Designing a minibinder against a Stappiaceae ribosomal-protein-alanine acetyltransferase

Target sequence: MSYVEISFADEAEKASTSRAIEDRLLQSLAKENKQANNDEFILKATDENGHLLGGLRASTSYHWLLIKTLWVDDAVRGGGLGSRLVELAELEAKRLGCHGAWLDTSNETARKFYQGLGYQDFGVLGNRPDQALPDHRRWFMKKDL

Starting binder sequence: DDDDDDDEDVTERAEVDLDIDKDGNARLKLRFQDLDGSYSFTILRKRQGEQAAEFLEEFKEWAKENKIAVKTRTKRR

Here is the predicted structure of the unmutated complex.
């Protein structure tokens, strides 16, 4: 073993390097765990003209749904679109064999939204009063499916 | 399957378009009426027709529990 070089990937190679790393990890996990079902899906919501009004990015792993992204256009917030996106994601996760769902958010309004859908906190990252952004919080939330 | 279905118990309607291409890939589009506005929901995933059919069965069961009337249309190309 002559040497190991460690460097930051530049912008041009980030996507390909990320895929290579992920592929190697998935190969390792497949050897060790036969139930590592790694699915991904996206829900999109559009109006009658096909304009994007909301979306949800999700993945599944080891029978848990991870909600990665939920976005609803400000113009249609509060009309139930976000709730419906989460409900459909949970239903797809159940079809895929998930028994739980989790997410994290740094937005207190989003936290209350998920609480209304049955999610509960299981962890919080916070900053100390002497650190930058001392009021920042990140909540980790989960729900049994 | 199509038992008594008294629509007086529903609070919302949904239409399901099941679109099957010539390679057998299925795509579900869900439209909910009676939300504020009319929205179409699409699940984007690596797909086989079997997965779409399985989701549709889960969706129908979920819709019944939530008093949503479902109408399904199938289109083959």
């Amino acid at each position: 073993m002559s040497y190991v070089e460690i460097s930051f990937a530049d912008e041009a190679e980030k996507a390909s390097t990320s895929r290579a790393i992920e592929d190697r990890l998935l190969q390792s996990l497949a050897k060790e765990n036969k139930q590592a079902n790694n699915d991904e899906f996206i829900l999109k919501a559009t109006d009658e003209n096909g304009h994007l009004l909301g979306g949800l990015r999700a993945s599944t792993s080891y029978h848990w749904l991870l909600i990665k992204t939920l976005w609803v256009d400000d113009a249609v917030r509060g009309g139930g679109l976000g709730s419906r996106l989460v409900e459909l994601a949970e239903l797809e996760a159940k079809r895929l064999g998930c028994h739980g769902a989790w997410l994290d958010t740094s937005n207190e309004t989003a936290r209350k939204f998920y609480q209304g859908l049955g999610y509960q906190d299981f962890g919080v990252l916070g900053n100390r009063p002497d650190q930058a952004l001392p009021d920042h919080r990140r909540w980790f939330m989960k729900k049994d499916l | 399957d199509d038992d008594d279905d008294d629509d007086e118990d529903v609070t919302e309607r949904a239409e399901v378009d099941l679109d099957i291409d010539k390679d057998g890939n299925a795509r579900l589009k869900l439209r909910f009426q009676d939300l504020d506005g009319s929205y179409s929901f699409t699940i984007l995933r690596k797909r086989q027709g079997e997965q779409a059919a399985e989701f549709l069965e889960e969706f129908k069961e979920w819709a019944k529990e939530n008093k949503i009337a479902v109408k399904t249309r199938t289109k083959r190309r």

The site on the acetyltransferase combines a strand (D39 to T46) with a helix whose leucines L81, L85, L88 and L91 lie among the charged R84, E87, E92 and R95. The binder's strand 3 pairs with the target strand through backbone hydrogen bonds, while side chains from its strands 2 and 3 and helix 1 cover the target helix.

All structures and outcomes here are computed predictions, untested by experiment. Each step mutates the reference, meaning the best binder so far.

1. What does E12D+E54D do to the starting design? Predicted binding is about the same, so the reference stays. Shortening these acids, in strand 1 and helix 1, removes their salt bridges to target R84 and R95, although binder D54 still rests against R95. Neither bridge seems essential.

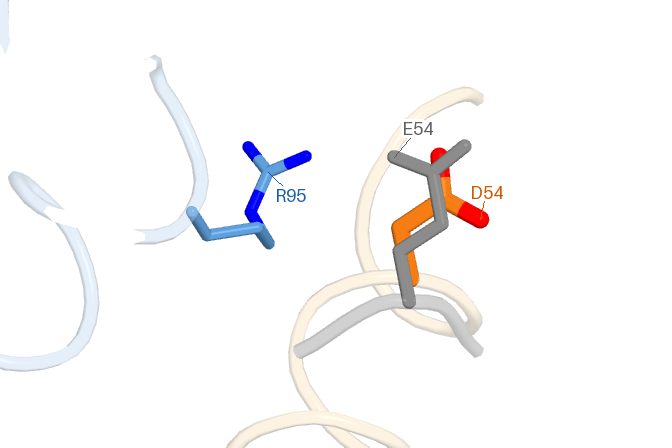
E54D beside target R95, with the old side chain gray, the new one orange and the target blue. In every panel, a dashed line is a polar contact in that particular model; the text goes by what most predictions agree on, which may be fewer bonds.

2. How does Q51G+E58L fare? It is predicted to improve binding greatly and becomes the reference. In helix 1, binder position 51 gives up its hydrogen bond to target R95, while position 58 keeps touching R95 but leaves target L91. These contacts do not explain the gain. Leucine may suit the arginine's nonpolar stem, but neither mutation is tested alone.

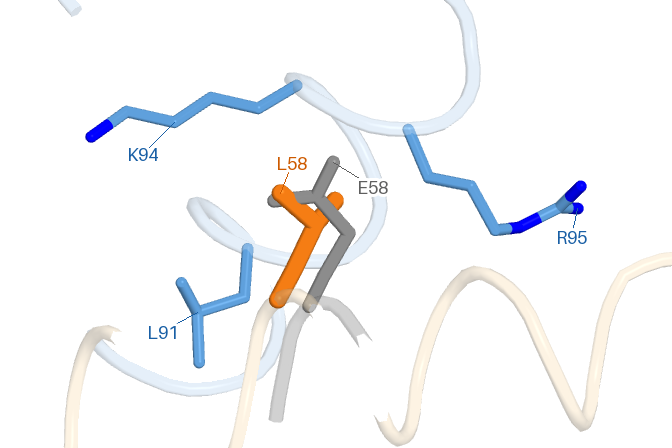
E58L with target L91, K94 and R95.

3. What follows from E50S+E54F? The pair is predicted to impair binding and is dropped. Binder loop position 50 loses a faint contact with target R95, and F54 lies against that arginine without the former salt bridge. Removing negative charge near R95 may be the cost.

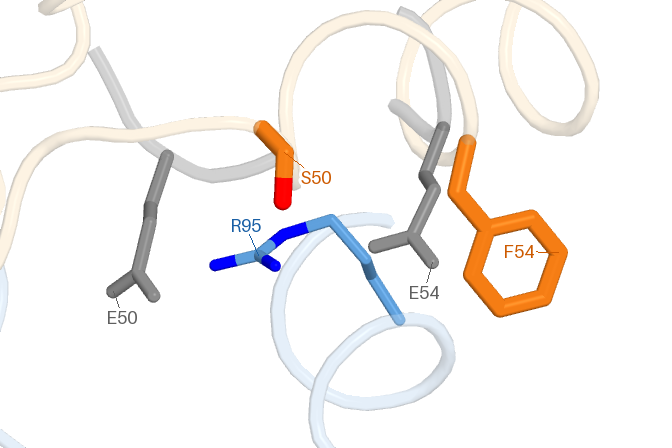
E54F and E50S near target R95.

4. What about Y39F+I43V, both in strand 3? Together they are predicted to impair binding. Without its hydroxyl, binder residue 39 keeps target L53 but loses L81, and the shorter V43 keeps target L43 but loses target F41. Binder L44 also loses its backbone hydrogen bond and packing with target I42, suggesting that the strand pairing frays.

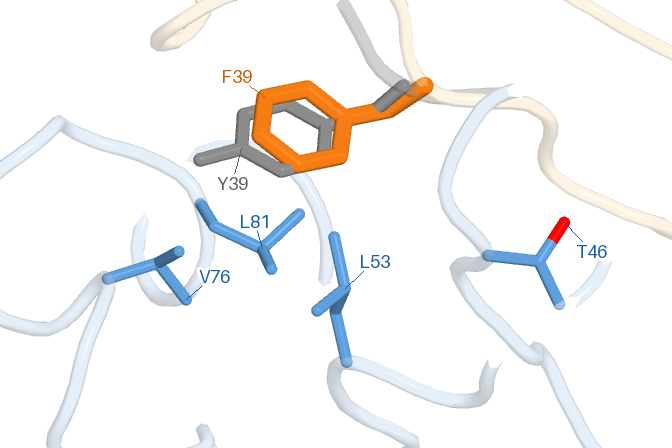
Y39F among target T46, L53, V76 and L81.

5. How does E12R+L35N compare with the reference? It is predicted to impair binding severely. Binder R12 puts a positive charge beside target R84, where there was a salt bridge, and loop residue 35 leaves target G80. Binder L44 again parts from target I42. Since step 1 tolerates losing the bridge, repulsion or the loop change is the likelier cause.

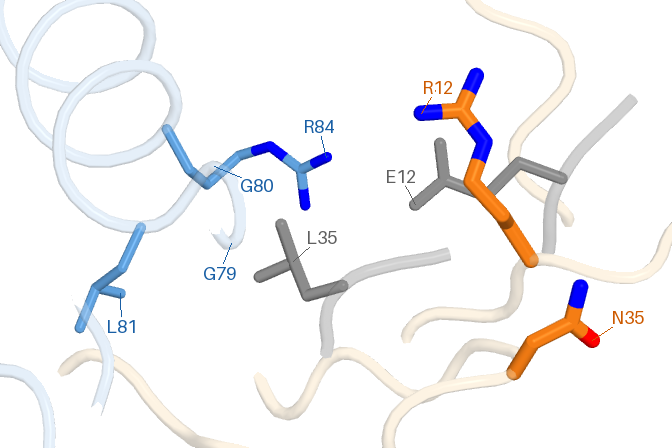
E12R and L35N with target G79, G80, L81 and R84.

6. Does T72I make a difference? Predicted binding hardly moves, and the mutation is not kept. Neither threonine nor isoleucine at this strand 4 position makes lasting contact with the target.

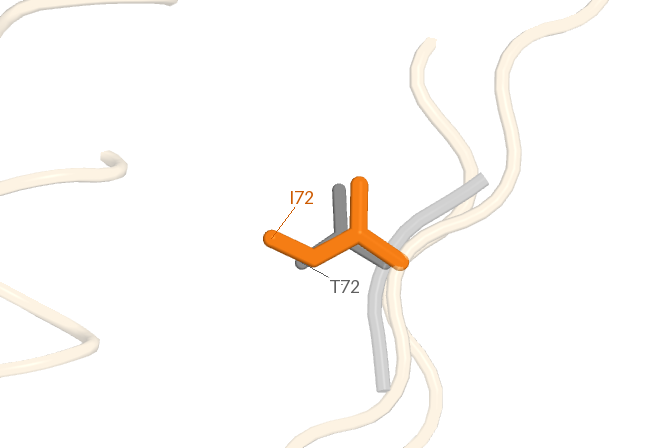
T72I, with no target residue near enough to show.

7. What does E54F do alone? It is predicted to impair binding. The ring touches target R95 but cannot form a salt bridge, and binder T42 and L44 lose their backbone bonds to the target strand. Aspartate also lacks the bridge in step 1 yet is tolerated, so the trouble is probably the missing charge or the added bulk.

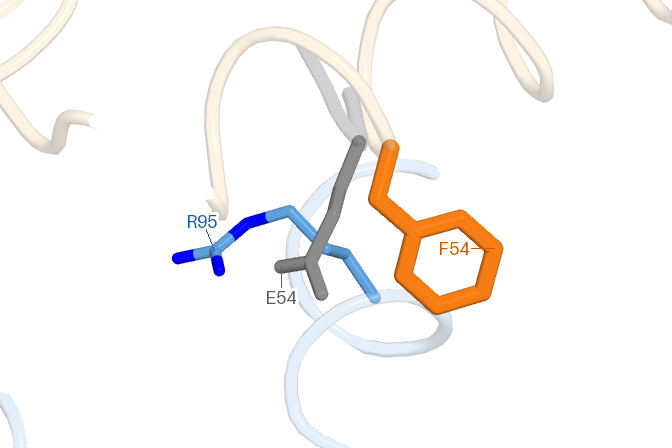
E54F next to target R95.

8. What happens with D36G+F41I? This pair is predicted to improve binding and is carried forward. In strand 3, binder I41 retains target A45, R84, L85 and L88, and trades L81 for L43. Loop residue 36 loses only a glancing contact with target G79. A branched aliphatic chain may fit better between the target's strand and helix, though the flexible glycine could also contribute.

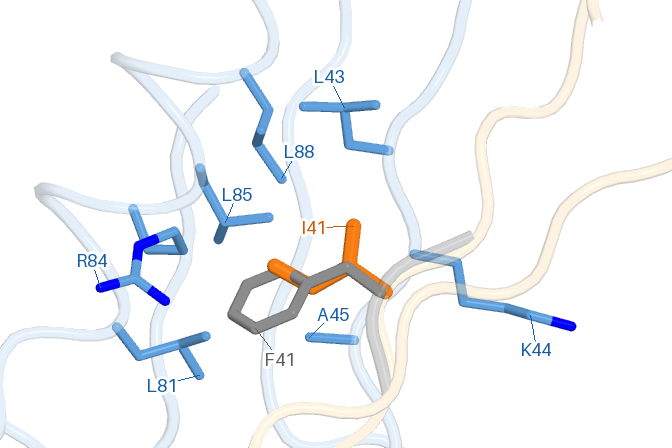
F41I amid target L43, A45, L81, R84, L85 and L88.

9. Where does G51Q+W62F lead? It is predicted to impair binding, leaving the reference in place. The restored glutamine touches target R95, while the smaller ring at helix 1 position 62 holds target E87 and L91 but no longer reaches R84. Either that shorter reach or the loss of glycine could be responsible.

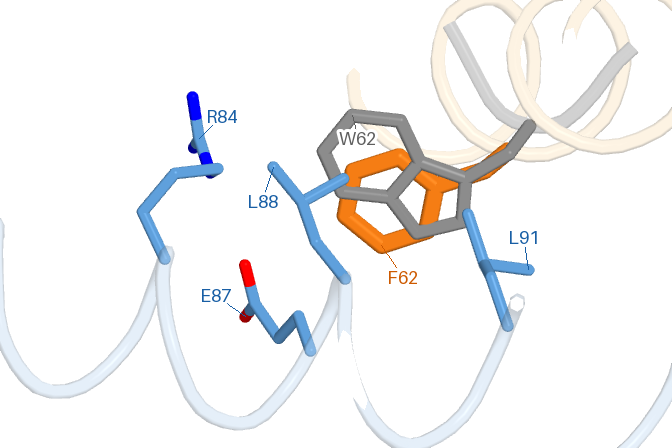
W62F facing target R84, E87, L88 and L91.

10. What is the effect of F32W+F55Y? The combination is predicted to impair binding. Binder W32, in strand 2, meets target R84 and L88 as before. Binder Y55, in helix 1, adds contact with target R95 and a hydrogen bond to the L88 backbone. The added contacts do not explain the decline; crowding or burial of the hydroxyl might.

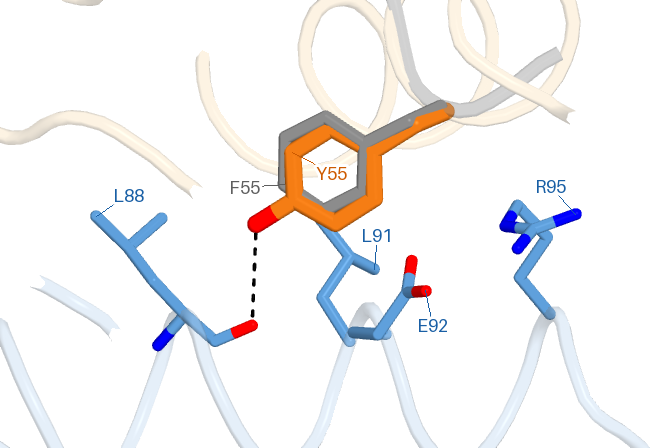
F55Y against target L88, L91, E92 and R95.

11. How does R45K turn out? The swap is predicted to impair binding. Both residues at this binder loop position form a salt bridge with target E92 and sit near the positive R95, so the contacts offer no explanation. Arginine's broader charged group may engage the glutamate better.

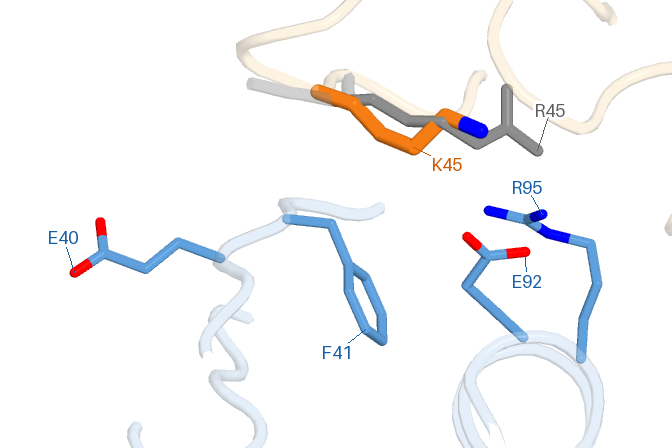
R45K with target E40, F41, E92 and R95.

12. What comes of L30A+F55L? It is predicted to impair binding sharply. Binder A30, in strand 2, falls short of target L88. Binder L55 keeps target L91 and E92 and adds R95, but binder E54 loses its salt bridge to R95. The smaller side chains probably leave the hydrophobic interface underfilled.

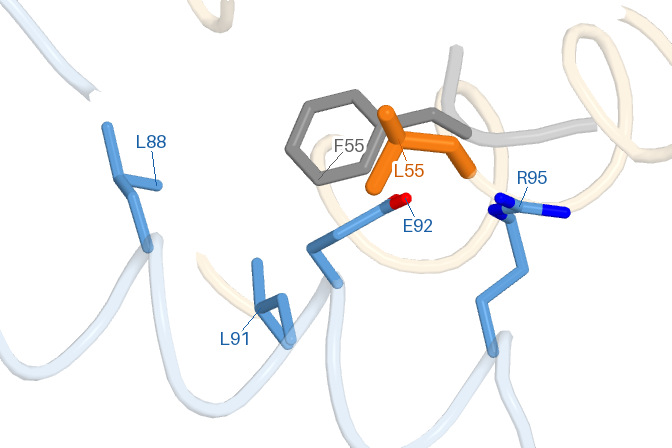
F55L beside target L88, L91, E92 and R95.

13. And L44F, in the loop after strand 3? This mutation is predicted to impair binding. Leucine holds target I42 through both packing and a backbone hydrogen bond, and phenylalanine keeps neither. The ring seems to displace this end of the strand pairing.

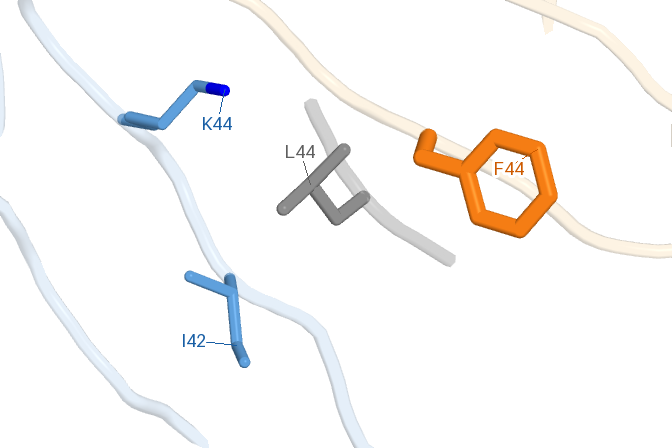
L44F with target I42 and K44.

14. How does helix 1 respond to L58M+W62Q? The changes are predicted to impair binding. Binder M58 adds target K94 to the L91 and R95 that leucine now touches, but Q62 keeps only target L91, losing R84 and E87. Binder L30 also leaves target L88. With step 9, this suggests that tryptophan's broad surface matters, though neither step isolates it.

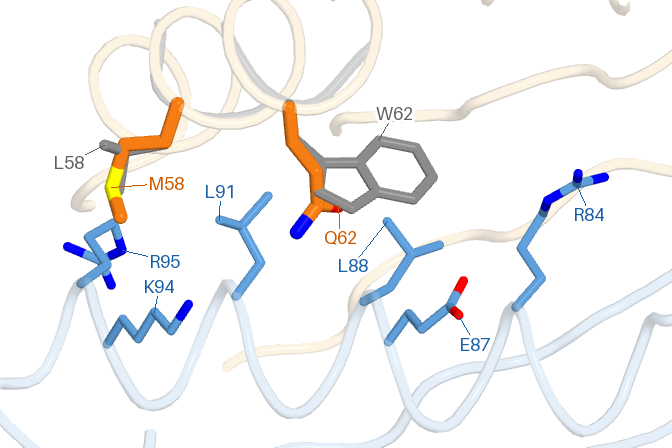
L58M and W62Q along target R84, E87, L88, L91, K94 and R95.

15. What does R47Y do? It is predicted to improve binding, giving a new reference. The binder's loop arginine has no stable partner, whereas tyrosine hydrogen-bonds to target E92 and lies against E92 and R95. Binder R45 also gains a salt bridge to target D39. A neutral ring with a hydroxyl plausibly suits this mixed-charge patch better than another positive charge.

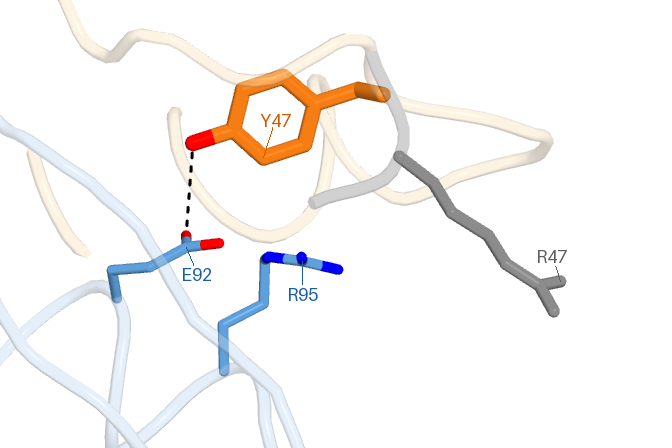
R47Y near target E92 and R95, with the old binder overlaid on the new pose.

16. What results from E12A+S38Y? Binding is predicted to stay about level, and the reference stands. Binder position 12 loses its salt bridge to target R84, but binder D34 forms one, perhaps compensating. In strand 3, Y38 exchanges serine's hydrogen bond with target E48 for packing.

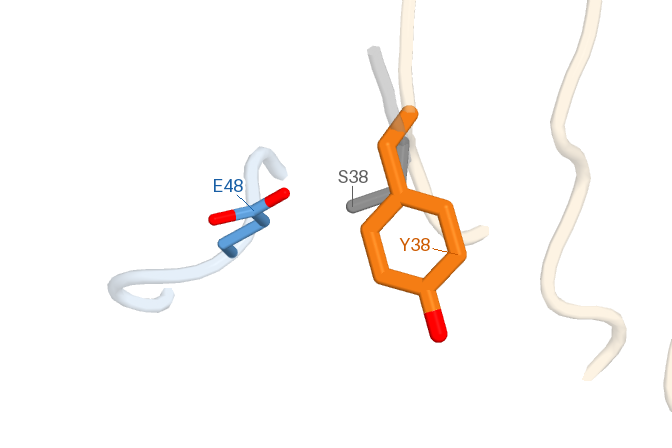
S38Y beside target E48.

17. How about E12D+F32M? Predicted binding is little changed, so neither is adopted. Binder D12 loses the bridge to target R84, and M32 loses the ring's contacts with target R84 and L88. Binder D34 and L35 now engage R84, which may offset the losses.

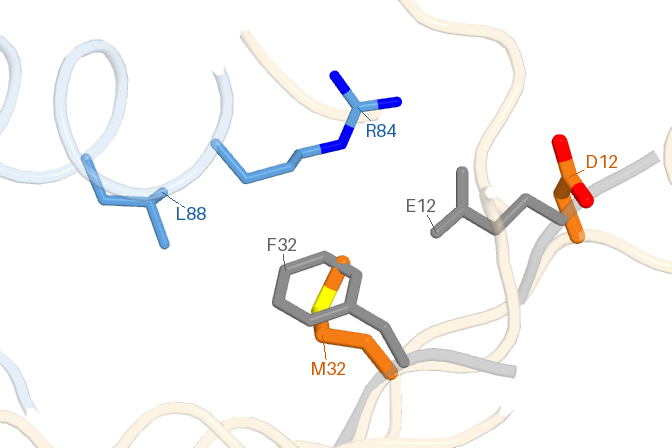
F32M and E12D with target R84 and L88.

18. Does G37S alter anything? It leaves predicted binding essentially unchanged and is not retained. This strand 3 position makes no persistent target contact as either glycine or serine.

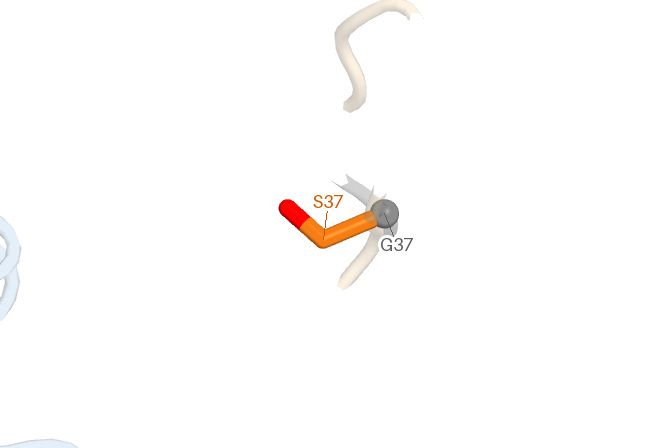
G37S, with no target residue within drawing range.

19. What does Y47K+F59V bring? It is predicted to impair binding greatly. Binder K47 loses tyrosine's hold on target E92 and R95, and binder R45 loses its bridge to target D39. In helix 1, V59 only grazes target L88 and L91, which phenylalanine covers. Both mutations plausibly contribute.

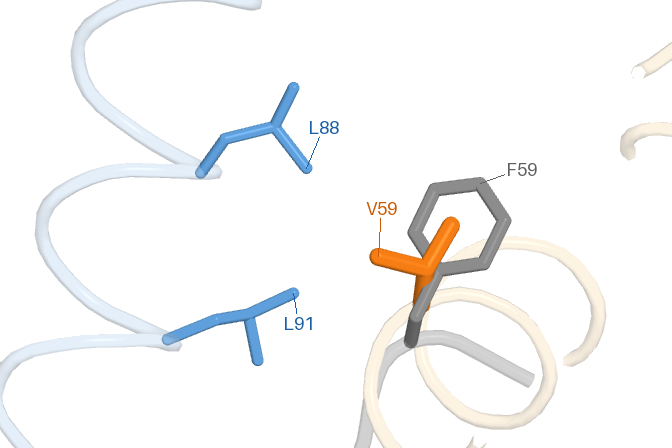
F59V opposite target L88 and L91.

The best design is the reference from step 15, carrying D36G+F41I+R47Y+Q51G+E58L. It is predicted to bind far better than the start, and its interface is modelled with confidence.

Final binder sequence: DDDDDDDEDVTERAEVDLDIDKDGNARLKLRFQDLGGSYSITILRKYQGEGAAEFLELFKEWAKENKIAVKTRTKRR

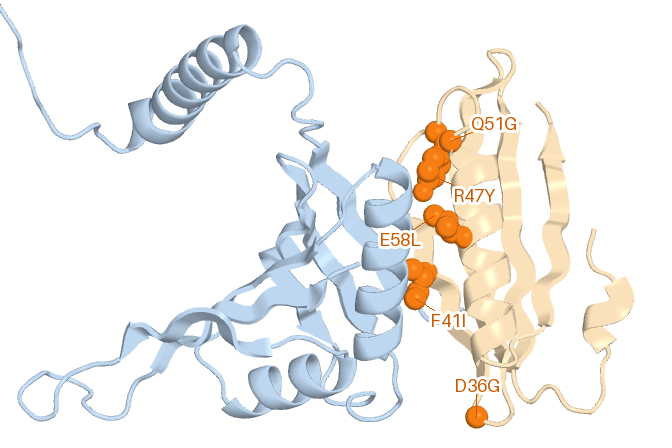
The final complex, with the target pale blue, the binder pale orange and side chains that differ from the start as orange spheres.

The predictions favor a binder whose backbone at positions 40, 42 and 44 pairs with target T46, K44 and I42. Beside that pairing they favor hydrophobic cover for the target's helix leucines, from binder L30, I41, F55, F59 and W62. Around target E92 and R95, they favor arginine at binder position 45, tyrosine at 47 and an acid at 54. Binder L58 is supported only together with G51, and I41 only with G36.

They disfavor phenylalanine at binder positions 44 and 54, and lysine at 45. Paired mutations also warn against trimming Y39 and I43, shrinking the side chains at 30, 55, 59 or 62, enlarging F32 and F55 together, and placing a positive charge at 12 beside target R84. The salt bridge from binder E12, by contrast, appears dispensable.